Biochemist: What surface does this minibinder cover on its target, an exported protein from Gammaproteobacteria?

The target sequence, possibly one domain of the protein: MTIMFAMIICLPAVSFTSSASEPVAVSKELKQQLLGSSVYIQIFKEERTLELYARLQGEYRLVQSYRICEFSGGLGPKRREGDFKSPEGFYTIDMRHLKPDSKFYRAINIGFPNDYDKSQGYSGKYLMIHGACKSIGCYAMTDAYMDEIFNYVQTAFIFGQEKVDISIYPFRMTEQNMQRHRNSSDYSFWRQLQPGYAYFAKNRMPPSVSVINGQYVLSRPPTSSTPTSQYAMTKSDALTKSNTLAKTE

The starting binder, 88 residues long: SEEEFIEKQNELLFFALLLYYELREKGENPALQEQLRQAAILMIIDHPPSEEEVEESFERFGMGEDQRAKIREAHKEVAALAEEQERQ

Here is the predicted structure of the unmutated complex.
């Protein structure tokens, strides 16, 4: 009978979970200036945290970290309708995923199943980030937090962002946390997610992820010096037209 | 395609008007109100939506009758401003 002595050396590892702990949010003033900028969302199930990022000067800065009120099914990807799991993976949404008048206040459809989920034969629908605090397979945030998240996402679309990435991780995927979870039956799946986590941690840009042969793969590394010119041009074009009106008055 | 472009613009206009109305009613964030109003003006100038297109957005996003009335009020206000801007 093996007692849990695998934990004997599980003192906090030299590589700090604190280095992957909650990053520092921008100032309140800067949050207001970032309304309308491109956004990116990370979710960490074990930490019960949704992180909202907005683009500033070529990198994504933390606007706010929000505690998740409720999700279900523990760690691991959603595999089928009725398994009561909240999804994990790389999701991309557009404006049609927004639900401004939902039973649970406001909601964002995550876009489950994505190409990866489909390649695995996974099923399910109506997996949301939403208000209130009740969830079976969704991410419930409370109304107040959802209001803020929804406003940053919708203004990002309004001012030129075409797609918003949502990266959903089982936990902050540090080397220590990967080692801690190495015996999970989901470990091989999580090893597909971890490169995306590490990419954002290093570059402060959302990872580009493709599905190749039924696996998540980082796509061509983006040129970090290349601005998001299409979004900036679209937002700039709208602001230019607005400024033209102001000038003529 | 042109249909996809128009459909996307109608969706952008829908959300711009929705948020504009909400901020105006709360008396919040006057800078964002102005940005949304100007964006909506330009969208209407580029393509004023038909009644059918307005109804498609309401159905797509599941809007109740009270919220539809509020968005139509904001739309009417901004359309009048867009018409005035084109005369200048």
């Amino acid at each position: 009978m093996t007692i849990m002595f695998a934990m004997i050396i599980c003192l906090p590892a030299v590589s700090f979970t604190s280095s992957a702990s909650e990053p520092v949010a921008v100032s309140k003033e800067l949050k207001q200036q970032l309304l309308g900028s491109s956004v990116y969302i990370q979710i960490f199930k074990e930490e019960r945290t949704l992180e909202l990022y907005a683009r500033l000067q070529g990198e994504y800065r933390l606007v706010q970290s929000y505690r998740i009120c409720e999700f279900s099914g523990g760690l691991g990807p959603k595999r089928r309708e009725g398994d009561f799991k909240s999804p994990e993976g790389f999701y991309t949404i557009d404006m049609r995923h927004l639900k401004p008048d939902s039973k649970f206040y406001r909601a964002i459809n995550i876009g489950f199943p994505n190409d990866y989920d489909k390649s695995q034969g996974y099923s399910g629908k109506y997996l949301m980030i939403h208000g209130a605090c009740k969830s079976i397979g969704c991410y419930a945030m409370t109304d107040a937090y959802m209001d803020e998240i929804f406003n940053y996402v919708q203004t990002a679309f309004i001012f030129g962002q075409e797609k918003v990435d949502i990266s959903i991780y089982p936990f902050r995927m540090t080397e220590q946390n990967m080692q801690r979870h190495r015996n999970s039956s989901d470990y091989s799946f999580w090893r597909q997610l971890q490169p995306g986590y590490a990419y954002f941690a290093k570059n402060r840009m959302p990872p580009s992820v493709s599905v190749i042969n039924g696996q998540y793969v980082l796509s061509r590394p983006p040129t970090s010096s290349t601005p998001t010119s299409q979004y900036a041009m679209t937002k700039s074009d709208a602001l230019t037209k607005s400024n033209t009106l102001a000038k003529t008055e | 395609s042109e249909e996809e472009f128009i459909e996307k613009q109608n969706e952008l206009l829908f959300f711009a008007l929705l948020l504009y109305y909400e901020l105006r009613e709360k008396g919040e964030n006057p800078a964002l109100q102005e940005q949304l109003r100007q964006a909506a003006i330009l969208m209407i100038i580029d393509h004023p939506p038909s009644e059918e297109e307005v109804e498609e957005s309401f159905e797509r996003f599941g809007m109740g009758e009270d919220q539809r009335a509020k968005i139509r009020e904001a739309h009417k206000e901004v359309a009048a401003l867009a018409e005035e801007q084109e005369r200048q």

Structural biologist: It covers a largely hydrophobic patch of helices and loops, including target residues M95, L98, P100, F150, I158 and F159, with the charged R96, D101 and R106 nearby. All structures and binding outcomes here are computed, and none is measured in an experiment.

Biochemist: How does F61V, in the binder's third helix, compare with the start?

Structural biologist: Predicted affinity rises. The phenylalanine lies against target R96 and P100, while the smaller valine touches only P100. Binder F15, R60 and Q67 also stop packing against target Q154, R96 and D101, respectively. Lost contacts don't readily explain a gain, though the ring may be too bulky for this spot. This mutant becomes the current lead, and F61V carries forward.

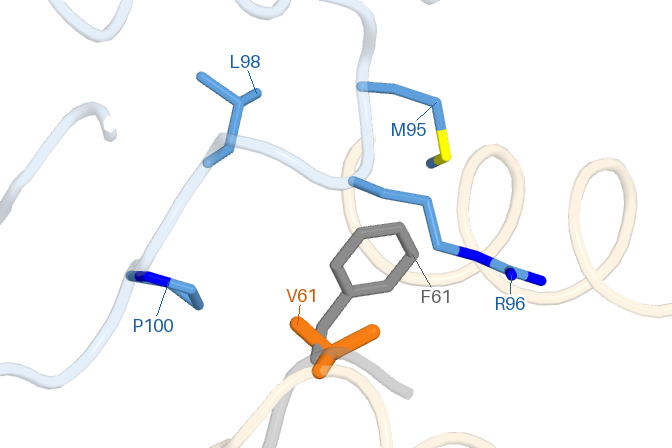
F61V near target M95, R96, L98 and P100, with the old side chain gray, the new one orange and target residues blue. Each close-up shows one of several predicted models, with close polar atoms joined by dashes; the text goes by what most predictions agree on, which may be fewer bonds.

Biochemist: What about F15W, in the first helix?

Structural biologist: Computed binding goes down sharply. F15 nestles among target M95, L98, P100, F150 and I158. Tryptophan keeps much of that and adds packing and a backbone hydrogen bond with target Q154, but it loses M95 and the binder shifts. The larger ring probably cannot fit without displacing its surroundings.

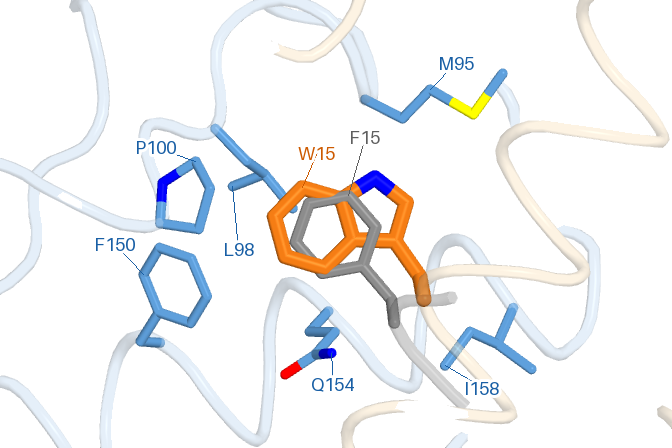
F15W with target M95, L98, P100, F150, Q154 and I158.

Biochemist: And Q67M, in the fourth helix?

Structural biologist: It is disfavored by the calculation. In the current lead, Q67 rests against target P100 and hydrogen-bonds to its backbone. Methionine touches both P100 and neighboring D101, but has no amide to donate that bond, and the extra packing apparently fails to compensate.

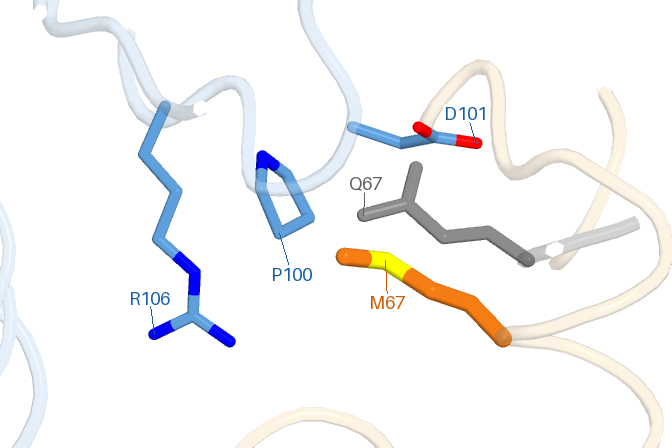
Q67M beside target P100, D101 and R106.

Biochemist: What does Q67V do at the same position?

Structural biologist: Predicted affinity falls. Valine touches target D101 and gives up both interactions with P100. The binder moves: its F15 trades target F150 for Q154, and its L18 meets P100 as its V61 leaves. That suggests the glutamine helps hold the wider interface in register.

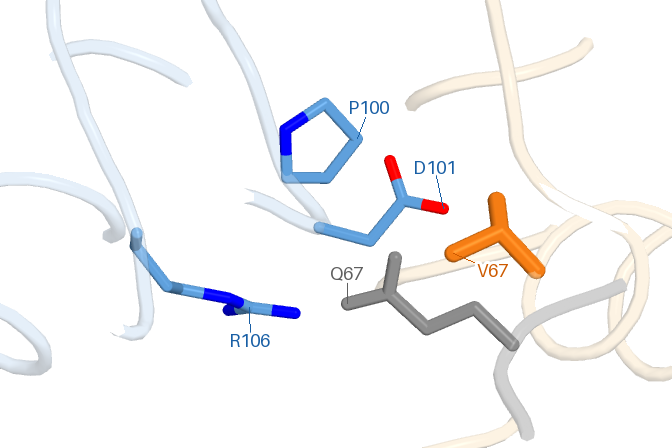
Q67V beside target P100, D101 and R106.

Biochemist: How does the I6R mutant, changed in the first helix, fare?

Structural biologist: Computed binding goes down. Neither the hydrophobic isoleucine nor the charged arginine has a lasting contact with the target. Elsewhere, binder M43 and D46 pick up contacts with target Y231, so the contacts leave this decline unexplained.

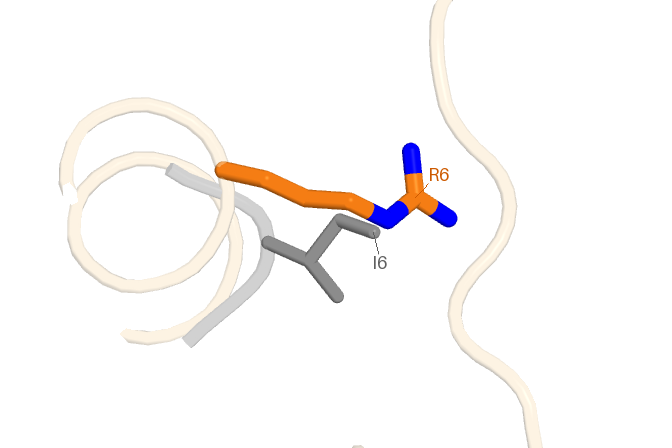
I6R, with no target residue close enough to be drawn.

Biochemist: Back in the fourth helix, what happens with Q67F?

Structural biologist: Predicted affinity falls steeply. The ring still lies against target P100 but cannot hydrogen-bond to its backbone. The binder changes position, and its F15 loses target F150. Touching the proline seems insufficient when a rigid, bulky group replaces the amide.

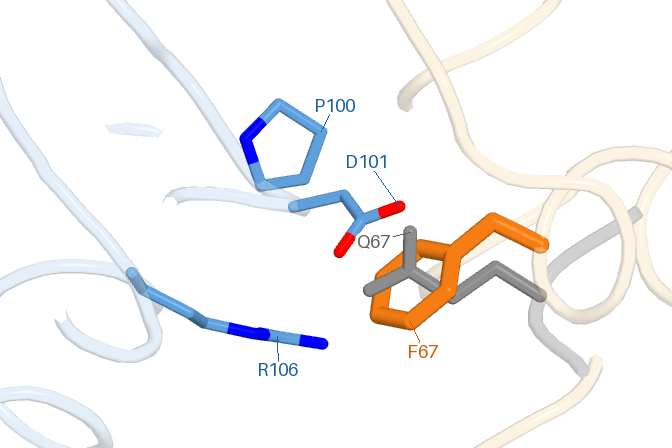
Q67F beside target P100, D101 and R106.

Biochemist: And R60Y, in the third helix?

Structural biologist: The calculation strongly disfavors it. Binder R60 sits near target R96, positive charge beside positive charge. Tyrosine removes that pairing, packs against R96 and hydrogen-bonds to it, while binder M43 and Q67 gain contacts too. All of that looks helpful, so the contacts don't account for the result.

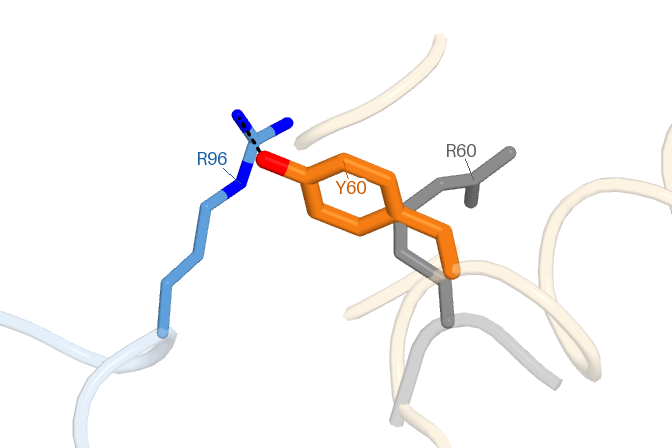
R60Y next to target R96.

Biochemist: What about G62L, in the loop after that helix?

Structural biologist: Computed binding goes down a long way. Glycine only grazes target P100 and D101, and leucine just brushes D101. New contacts elsewhere, with target Q154 and Y231, offer no explanation. Glycine allows backbone angles that other residues resist, so the loop may need that freedom.

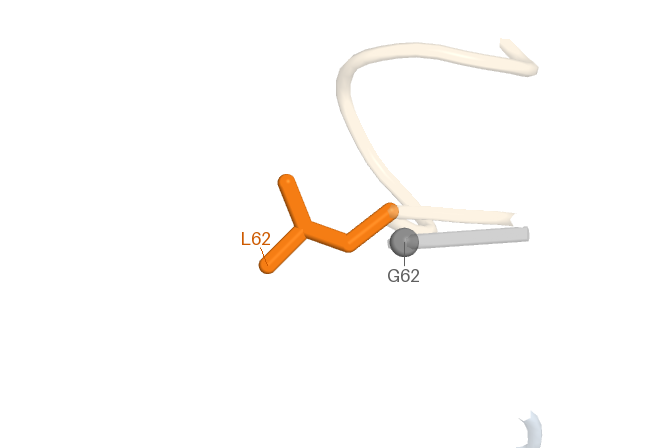
G62L, with no target residue near enough to appear.

Biochemist: Returning to the first helix, how does F15L do?

Structural biologist: Predicted affinity falls. Leucine keeps target I158 but no longer reaches M95, L98, P100 or F150, although binder M43 and D46 gain target Y231. Leucine is still hydrophobic, so the likely problem is that it fills less of the pocket than a flat aromatic ring.

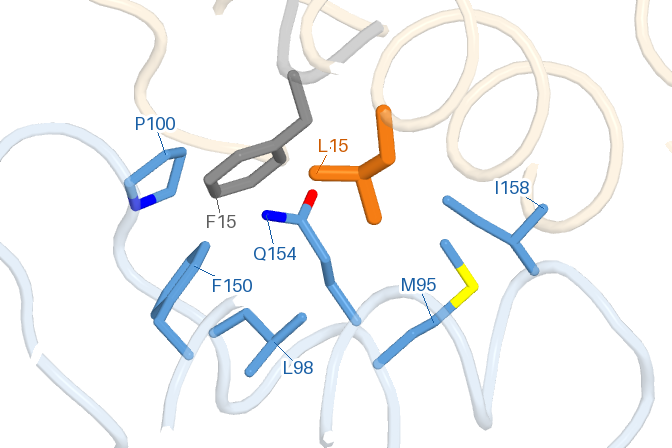
F15L with target M95, L98, P100, F150, Q154 and I158.

Biochemist: And K8Y, earlier in that helix?

Structural biologist: Computed binding is about the same. The lysine skims target M95 and R96, whereas tyrosine settles against M95. Binder Q9, M43 and D46 also meet target Y231. These additions bring no clear advantage, and the current lead keeps K8.

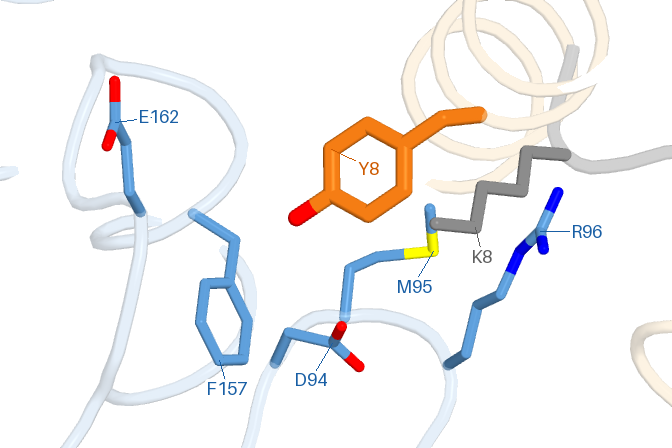
K8Y near target D94, M95, R96, F157 and E162.

Biochemist: What is the outcome for F15G?

Structural biologist: It is heavily disfavored by the calculation. With the ring gone, only faint contact with target Q154 and I158 remains at this position, and the binder shifts. The hydrophobic pocket is presumably left unfilled, and glycine may also loosen the helix.

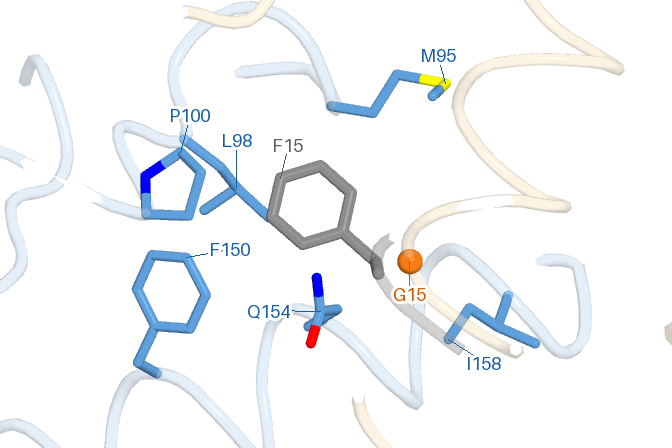
F15G with target M95, L98, P100, F150, Q154 and I158.

Biochemist: Moving to the second helix, what about L36D?

Structural biologist: Predicted affinity falls sharply. Binder L36 normally sits against target I158 and F159. The mutant cannot be placed on the target reliably, so its contacts are unknown. A plausible cause is the cost of pulling a charged carboxylate out of water and onto nonpolar side chains.

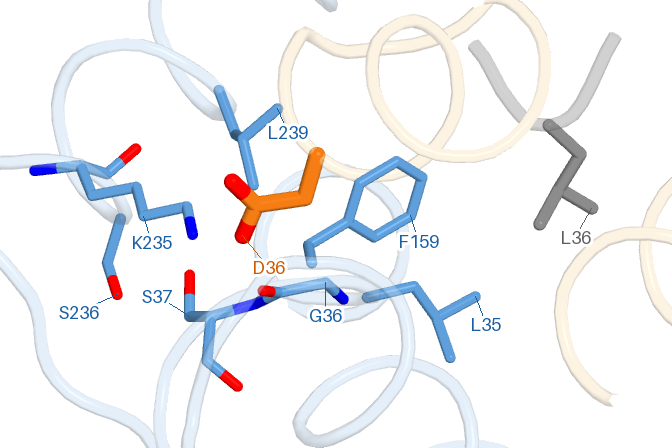
L36D laid onto the earlier design's pose, near target L35, G36, S37 and F159.

Biochemist: How does Q67W compare with the current lead?

Structural biologist: Computed binding goes down by a wide margin. Tryptophan packs against target D101 and hydrogen-bonds to it, abandoning P100. Binder L12 and F15 lose target F157 and F150, respectively, despite gains elsewhere. Methionine, valine, phenylalanine and tryptophan all lose the bond to the P100 backbone, which suggests that this particular bond matters, with aromatic bulk adding a further penalty.

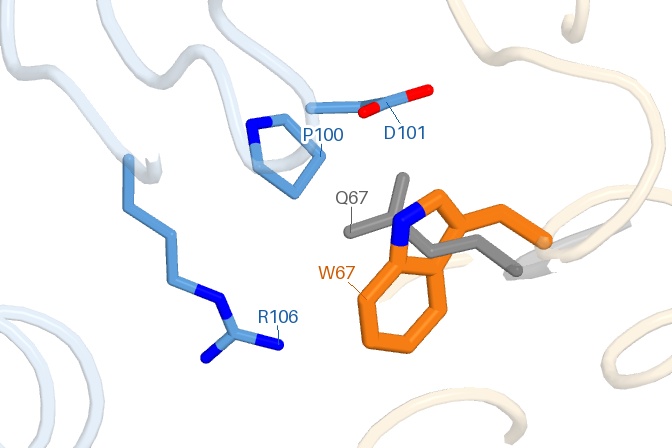
Q67W beside target P100, D101 and R106.

Biochemist: And A79K, farther along the fourth helix?

Structural biologist: Predicted affinity is essentially unchanged. Neither alanine nor lysine engages the target consistently, so the added charge probably stays in solvent. A hydrogen bond appears between binder N29 and target Q32, but the edit isn't kept.

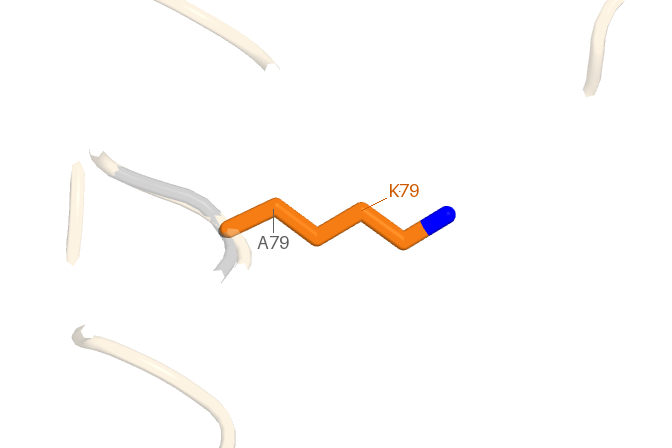
A79K, with the old binder laid onto the new pose and no target residue close enough to be drawn.

Biochemist: What does Q35R do, in the binder's second helix?

Structural biologist: It is favored by the calculation. Glutamine leans on target F159; arginine preserves that contact and adds a hydrogen bond to the backbone of the target's own L35. Its long chain probably lets it cover the ring while its tip reaches a carbonyl. Binder N29 also bonds to target Q32, but that occurs with A79K without benefit, so the backbone bond is the likelier cause. The current lead now carries F61V and Q35R.

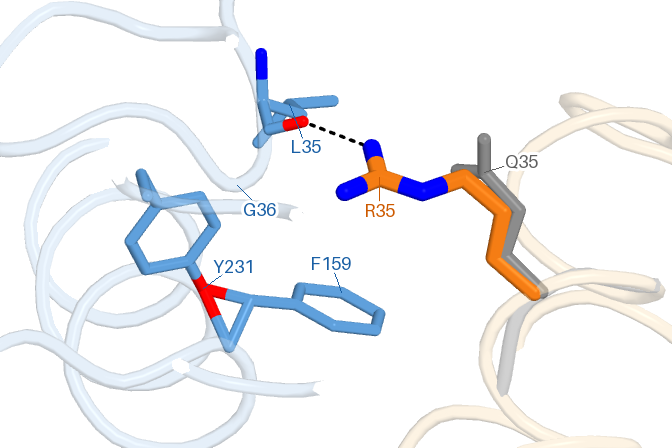
Q35R near target L35, G36, F159 and Y231, with the old binder laid onto the new pose.

Biochemist: On that background, what happens with F15L?

Structural biologist: Computed binding goes down again. Leucine retains target I158 and loses M95, L98, P100 and F150, while binder Q67 gains a contact with target D101. The new arginine apparently doesn't relieve the need for the ring, and F15 stays.

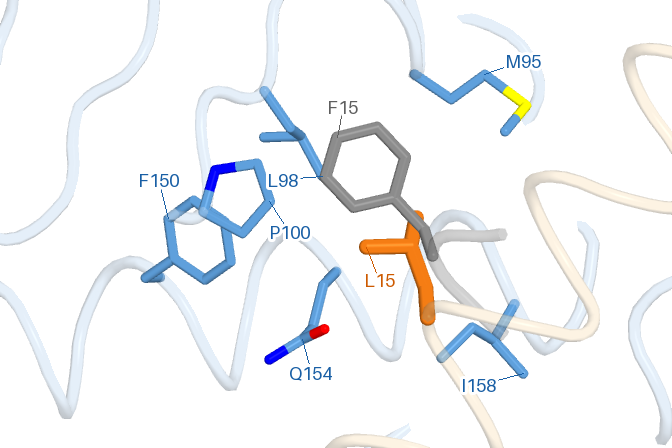
F15L with target M95, L98, P100, F150, Q154 and I158.

Biochemist: And D46E, in the second helix?

Structural biologist: Predicted affinity holds roughly level. The aspartate has no stable partner in the current lead, while the longer glutamate hydrogen-bonds to target Q230 and Y231. Meanwhile, binder L12 loses target I158. The changes may offset each other, or the new bonds may be worth little. The edit isn't carried forward.

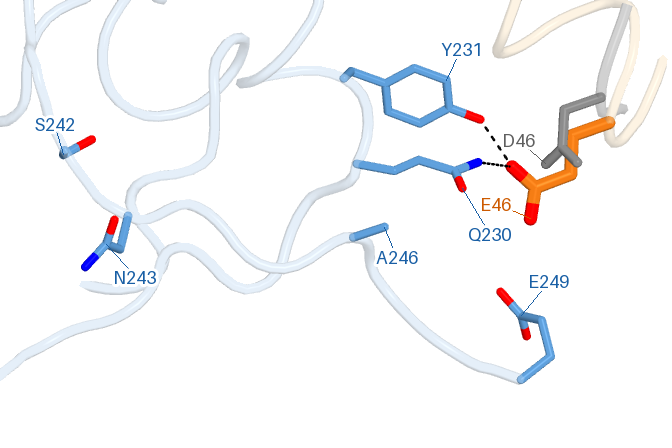
D46E with target residues including Q230 and Y231.

Biochemist: Which design comes out best overall?

Structural biologist: The one with F61V and Q35R. Its predicted binding is far better than that of the start, and its interface is modelled with confidence.

Its sequence: SEEEFIEKQNELLFFALLLYYELREKGENPALQERLRQAAILMIIDHPPSEEEVEESFERVGMGEDQRAKIREAHKEVAALAEEQERQ

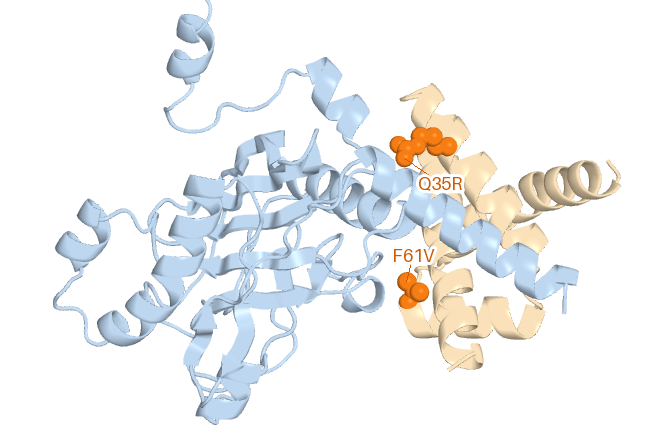
The whole final complex, with the target pale blue, the binder pale orange and the side chains changed by F61V and Q35R as orange spheres.

Biochemist: So what does this target want from a binder?

Structural biologist: The predictions favor a closely fitted hydrophobic center. Binder position 15 does best with phenylalanine against target M95, L98, P100, F150 and I158, since both the larger and the smaller replacements lose ground. Binder L36 covers target I158 and F159, and position 61 prefers compact valine to phenylalanine beside target P100.

Around that center, they favor side chains that both pack and hydrogen-bond to the target's backbone: binder Q67 at target P100, and binder R35 at target F159 and L35. Binder E7 and E11 form modelled salt bridges with target R96, as binder E22 does with target R106, though no edit tests them.

The predictions argue against aspartate at binder position 36, hydrophobic or aromatic residues at 67, and leucine in place of the loop glycine at 62. They also favor keeping binder I6 and R60, for reasons the contacts don't reveal. Extra contacts with target Y231 accompany no predicted gain, so the priority is to fill the hydrophobic patch and preserve the backbone hydrogen bonds at its edges.